User: What surface of this bacterial thioredoxin domain-containing protein does the minibinder cover?

Target: MTHYQRAPELHVSEWLNTPEPITLAQLKGEVVVLHAFQMLCPTCVSHGLPQAQALHKLFADEKVNILGLHTVFEHHQVMDKAALKVFISEYRLSFPIGIDTPSTQGVIPKTMQEYMLRGTPSIIVIDKQGQIRLSHFGHIPDLALGKIVGQLVAEPFETDKHTSPSKDTDIFKPQEERAEKGCDQTGCSI

Starting binder: MELKPIEEVYYRVFQEFLEEAKKYGYEAEIEYLRRRGIEFHAEIGYRAAKKVGDKELLSFLKELLR

In silico complex, binder last:
Amino acid sequence: MTHYQRAPELHVSEWLNTPEPITLAQLKGEVVVLHAFQMLCPTCVSHGLPQAQALHKLFADEKVNILGLHTVFEHHQVMDKAALKVFISEYRLSFPIGIDTPSTQGVIPKTMQEYMLRGTPSIIVIDKQGQIRLSHFGHIPDLALGKIVGQLVAEPFETDKHTSPSKDTDIFKPQEERAEKGCDQTGCSI
Amino acid sequence: MELKPIEEVYYRVFQEFLEEAKKYGYEAEIEYLRRRGIEFHAEIGYRAAKKVGDKELLSFLKELLR
Repeated sequence: MTHYQRAPELHVSEWLNTPEPITLAQLKGEVVVLHAFQMLCPTCVSHGLPQAQALHKLFADEKVNILGLHTVFEHHQVMDKAALKVFISEYRLSFPIGIDTPSTQGVIPKTMQEYMLRGTPSIIVIDKQGQIRLSHFGHIPDLALGKIVGQLVAEPFETDKHTSPSKDTDIFKPQEERAEKGCDQTGCSI
Repeated sequence: MELKPIEEVYYRVFQEFLEEAKKYGYEAEIEYLRRRGIEFHAEIGYRAAKKVGDKELLSFLKELLR
């Protein structure tokens, strides 16, 4: 049985580019691609946000929701709502964008803290069951992201049901082995 | 002033960085900003500073963009 982590609910103080607030609970049954960014993050501007916009257009009229999250953890005074609205207009971003709720306990906003994000850009892909299937800090190639999203769109959505215990319990086992490491941001030498 | 909205935003941004440079040292702040890869943003700030005639910010941004 594959086990994925449930995506925590978003903590958003205000939504832009959408008529109503959005929650992950409302989007159960649909795929969610969450793009965490900051206006001053160069990789967000050059790669992450154009990628989010392209996915938003590509999956229009499908059950895929592209959401931006402005996760301000530095230079708070100059990355305010007014600046963000100008930024959204200048870069012609049309997907919904939430402002990550500021923390009263430090500089890291609440959603970034709960998701344990390491910085921006961060890309989180959430399946129809509300489970995190990708959480990546940094750039990810367009085709790799498109492939993952397409696979998750094709997966069935199963509603919650009362589950009877199985009598046949040829269990389990095993074990995932010790992780076979794939490539990461430092290279493919494993 | 005839700043485009985005130029107004980055004018404010680079005014904050100039104040940090006065506080922490110009060379240290420039090295910090270069490590962050702020070159694209600095060009927007430079255009804004030029339109405003802000000589202090222009001097700072000329060094940053060198």

Expert: It covers a hydrophobic patch formed by target L40, V45, V78, A83 and V86, bordered by polar E74, H75, Q77, D80 and E90. The binder's first helix supplies most of the contact, its second reaches target E74 and H75, and its third meets target V45. All structures and outcomes here are computed predictions, plausible but unverified by measurement.

User: What do the binder mutations Y32W and I38V do together?

Expert: This design ranks far worse than the start, our first reference. In helix 2, Y32 hydrogen-bonds to target H75, which tryptophan only grazes. In helix 3, valine loses I38's faint contact with target L40. Either mutation could be responsible.

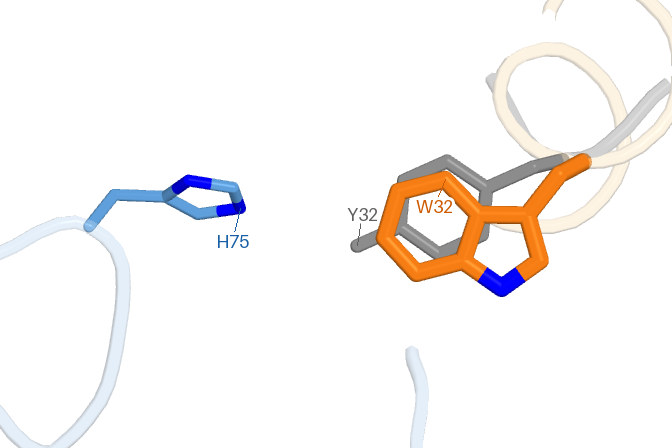
Y32W beside target H75, with the old binder overlaid on the new pose; old side chains are gray, new ones orange and target residues blue. Dashes in these pictures mark polar contacts in a single prediction; the text counts only contacts that most of the models share.

User: What about I6R with H41M?

Expert: The pair scores far below the reference. Binder I6, in helix 1, rests against target V86 and E90, and binder H41, in helix 3, against target V45. The mutant cannot be placed reliably, so its contacts are unknown.

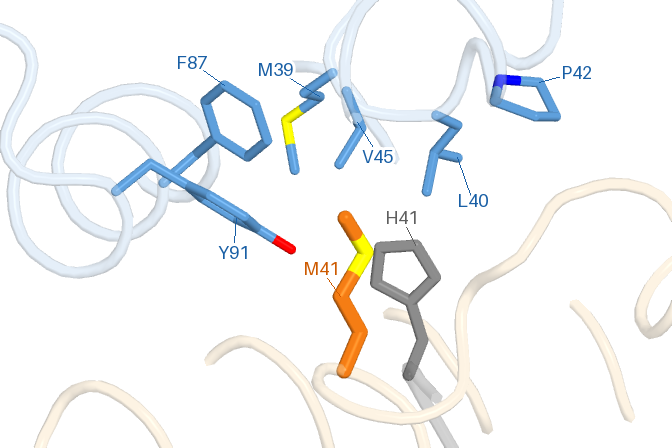
H41M with target M39, L40, P42, V45, F87 and Y91.

User: And F40V with H41I?

Expert: That comes out far behind in the prediction. Binder I41 keeps histidine's contact with target V45 and adds L40, while binder V40 brushes target S46, where F40 has no lasting partner. Elsewhere, binder E16 leaves target V78. These mixed changes don't readily explain so large a drop.

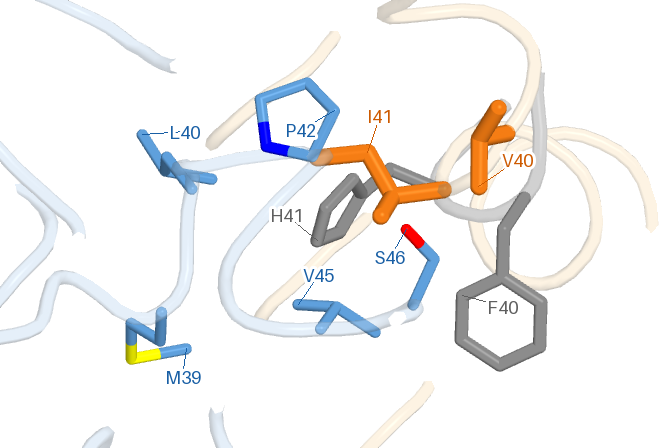
H41I and F40V near target L40, P42, V45 and S46, with the old binder overlaid on the new pose.

User: How do F17H and Y32T fare?

Expert: They are computed to be strongly unfavorable. In the reference, binder F17 in helix 1 leans on target H75 while binder Y32 hydrogen-bonds to it. The mutant has no dependable pose, perhaps because both supports change at once.

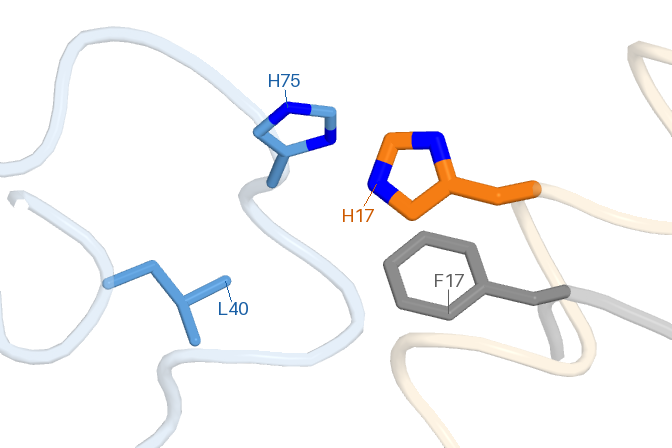
F17H with target L40 and H75.

User: What does Y10F do alone?

Expert: It is inferior by the score. Either ring at this helix 1 position sits against target L40, so the contacts leave the result unexplained, though the missing hydroxyl presumably matters.

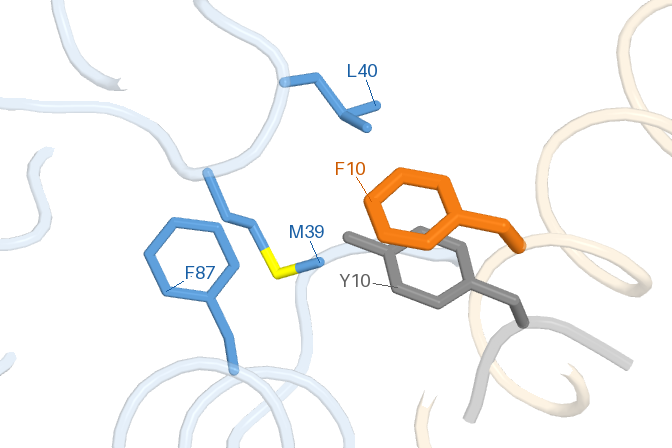
Y10F with target M39, L40 and F87.

User: And Y32N alone?

Expert: It ranks better and becomes the reference. Asparagine gives up tyrosine's hydrogen bond to target H75 and makes no stable contact itself. However, binder R36 now hydrogen-bonds to H75, and binder H41 to the backbone of target L40. The smaller side chain may let its neighbors settle differently.

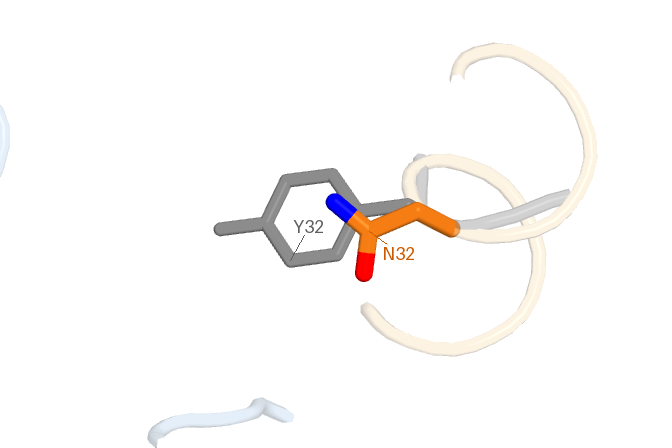
Y32N, with the old binder overlaid on the new pose.

User: What happens with E16K and F40E?

Expert: The design scores far below the new reference. In helix 1, lysine stays against target V78 but trades glutamate's hydrogen bond to target H75 for one to Q77. Binder F40 covers target P42, V45 and S46 in this reference, whereas glutamate only skims P42. A charge probably suits that largely nonpolar spot poorly, although neither mutation is isolated.

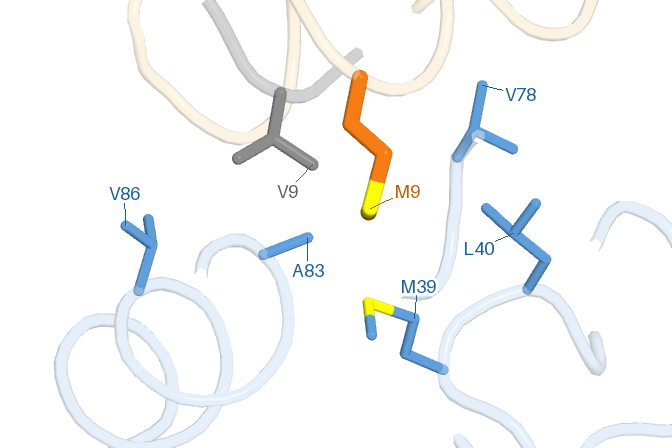
V9M with target M39, L40, V78, A83 and V86.

User: That caption names V9M, which precedes E16K in the sequence of designs. How does V9M with F17N compare with the Y32N reference?

Expert: It ranks far worse, with no trustworthy placement on the target. In helix 1 of the reference, V9 fits against target A83 and V86, and F17 against target H75. Methionine may be too long, or asparagine too small and polar. The E16K and F40E design follows it, from the same reference.

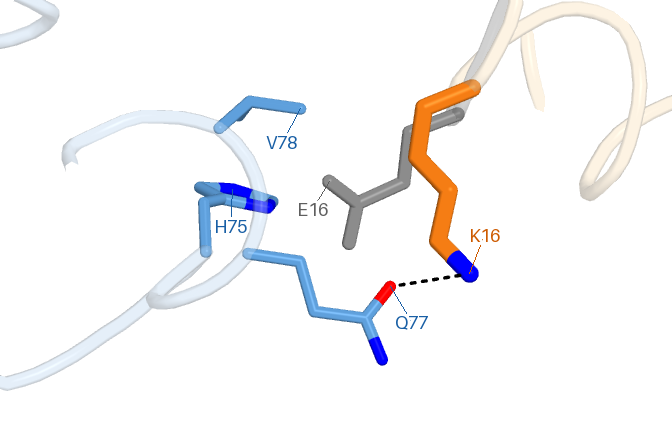
E16K with target H75, Q77 and V78.

User: What about K4R with E16Y?

Expert: This design comes out ahead in the prediction, and both mutations join Y32N in the reference. In the binder's opening loop, R4 forms a salt bridge with target E90, where lysine has no stable partner. Binder Y16 keeps the hydrogen bond to target H75 and spreads its ring over H75, Q77 and V78. Binder F17 also reaches target L40. Tyrosine plausibly suits this boundary by offering both a polar tip and a broad face.

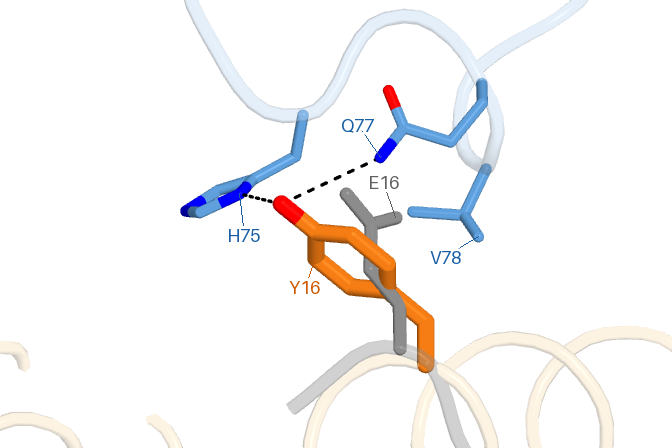
E16Y with target H75, Q77 and V78.

User: How does Y16S compare?

Expert: It is computed to be unfavorable. Serine hydrogen-bonds to target Q77 but loses the ring's packing and the bond to target H75. Binder Y10 and V13 come off target L40, and binder R12 releases the backbone of target Q77, although Y10 gains a bond to the backbone of target M39. The ring seems to help seat the whole helix.

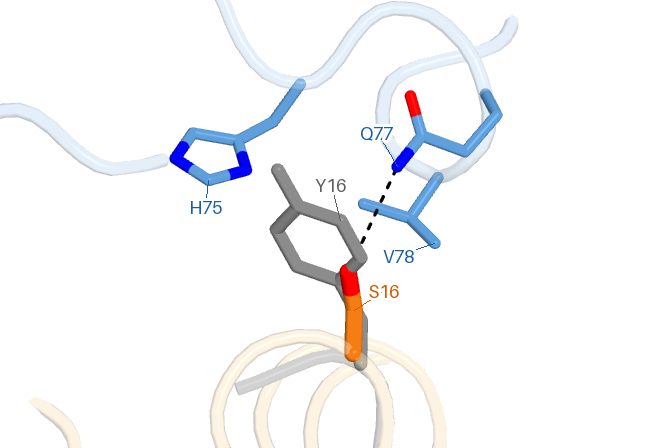
Y16S with target H75, Q77 and V78.

User: And R4E?

Expert: It scores about level with the reference, so R4 stays. Glutamate loses the salt bridge to target E90 and finds no replacement. That suggests the bridge is dispensable, and that E16Y accounts for more of the earlier gain.

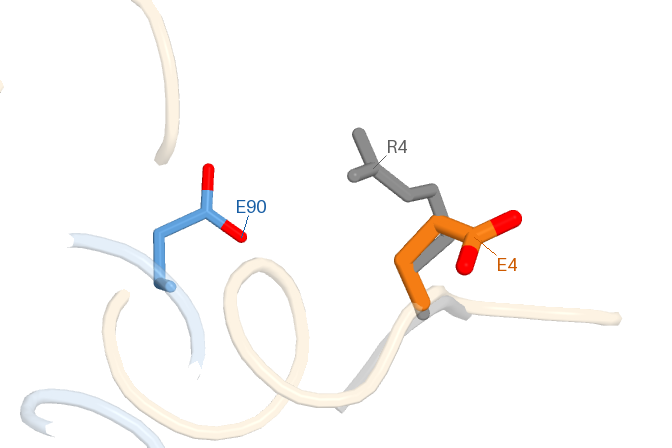
R4E with target E90.

User: What do P5V and G37I do?

Expert: Together they are far inferior by the score. Binder P5, early in helix 1, contacts target V86, and binder G37, in the loop before helix 3, lightly touches target P42. The mutant's pose is uncertain. Proline and glycine both shape the backbone, so either replacement might disturb it.

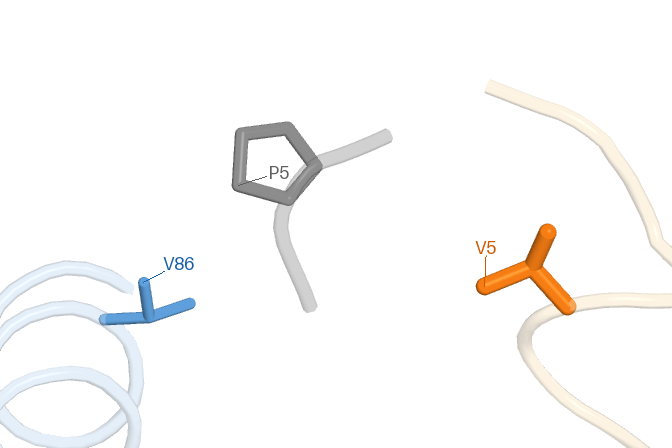
P5V near target V86, with the variant overlaid on the earlier design's pose.

User: What about I6R by itself?

Expert: It comes out far behind. Arginine still touches target E90 and adds packing and a hydrogen bond with target Y91, but loses isoleucine's contact with target V86. Binder P5 also leaves V86, and binder R4 loses its salt bridge. The new polar contact apparently cannot replace the hydrophobic fit.

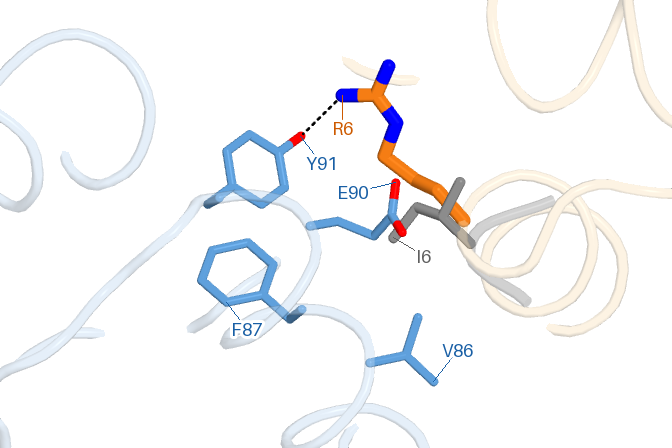
I6R with target V86, F87, E90 and Y91.

User: And P5V with Y10E?

Expert: The combination is computed to be strongly unfavorable, and no reliable pose emerges. In the reference, binder P5 meets target V86 and binder Y10 meets target L40. A charge beside leucine could be costly, but P5V may also contribute.

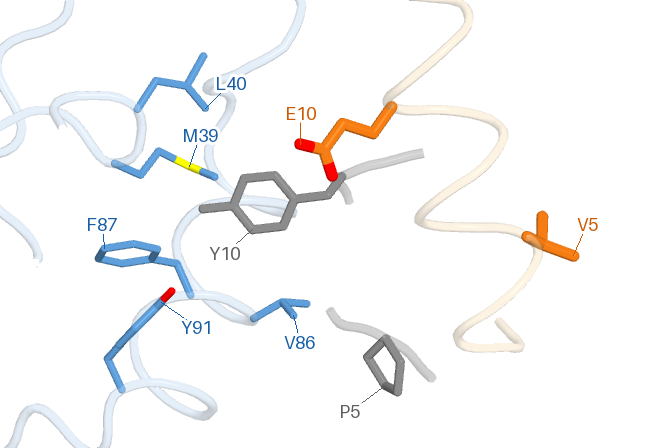
Y10E and P5V near target M39, L40, V86, F87 and Y91, with the variant overlaid on the earlier design's pose.

User: How does I38S fare?

Expert: It ranks worse. Serine loses isoleucine's light touch on target L40, and binder F17 loses that leucine too. Isoleucine may support the hydrophobic cluster there despite making little direct contact.

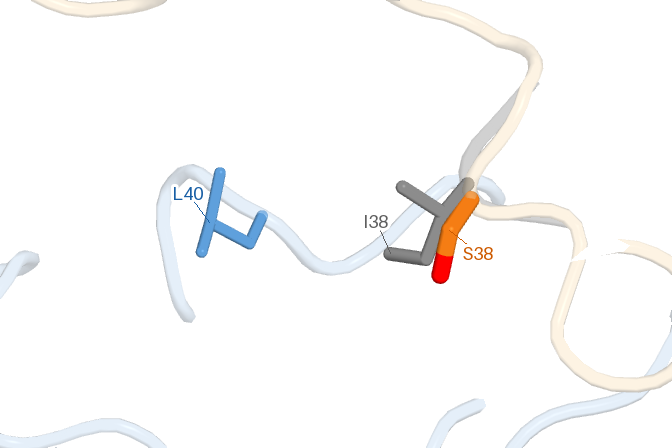
I38S with target L40.

User: What about N32Y with R36K?

Expert: The design is superior by the score, and both mutations are kept. In helix 2, lysine retains the salt bridge to target E74 but drops arginine's hydrogen bond and packing with target H75. The restored binder Y32 supplies both. Since Y32N is favorable alongside R36, tyrosine and arginine may compete around H75, while tyrosine and lysine divide the work. No design isolates R36K from this reference.

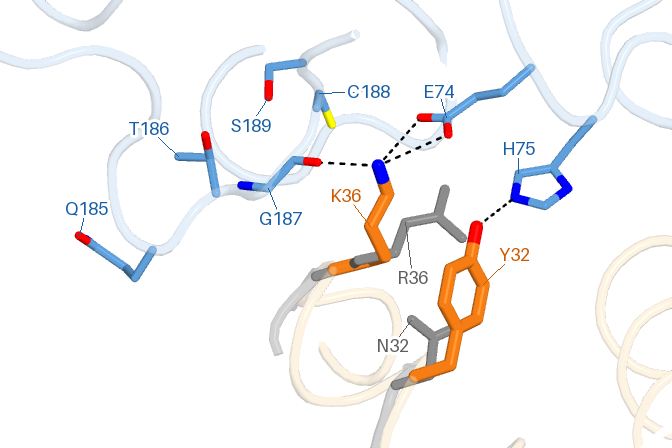
R36K and N32Y with target E74, H75, C188 and S189.

User: Which design is best overall?

Expert: This last one, which scores far above the start and has a confidently predicted interface. Its net mutations are K4R, E16Y and R36K.

Final binder: MELRPIEEVYYRVFQYFLEEAKKYGYEAEIEYLRRKGIEFHAEIGYRAAKKVGDKELLSFLKELLR

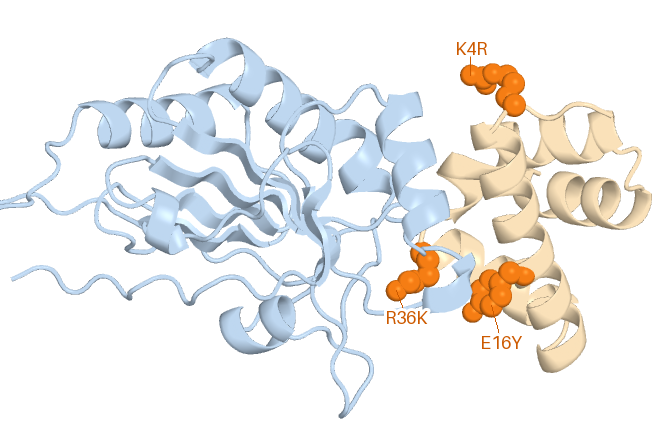
The final complex, with the target pale blue, the binder pale orange and side chains that differ from the start as orange spheres.

User: What does this target want from a binder?

Expert: The predictions favor hydrophobic cover at the center: binder P5, I6 and V9 around target V86; binder Y10, V13, F17 and I38 around target L40; and binder F40 over target P42, V45 and S46. Binder H41 adds a hydrogen bond to the L40 backbone.

At the polar rim, they favor tyrosine at binder position 16, and Y32 paired with K36, so that both rings pack and hydrogen-bond with target H75 while the lysine pairs with target E74. Binder R12 pairs with target D80, though no mutation tests it, and the charge at binder position 4 seems to matter little.

They disfavor arginine at binder position 6, phenylalanine at 10, and serine at 16 or 38. Replacing binder P5, V9, F17, G37, F40 or H41 also looks risky, but that evidence comes only from paired mutations.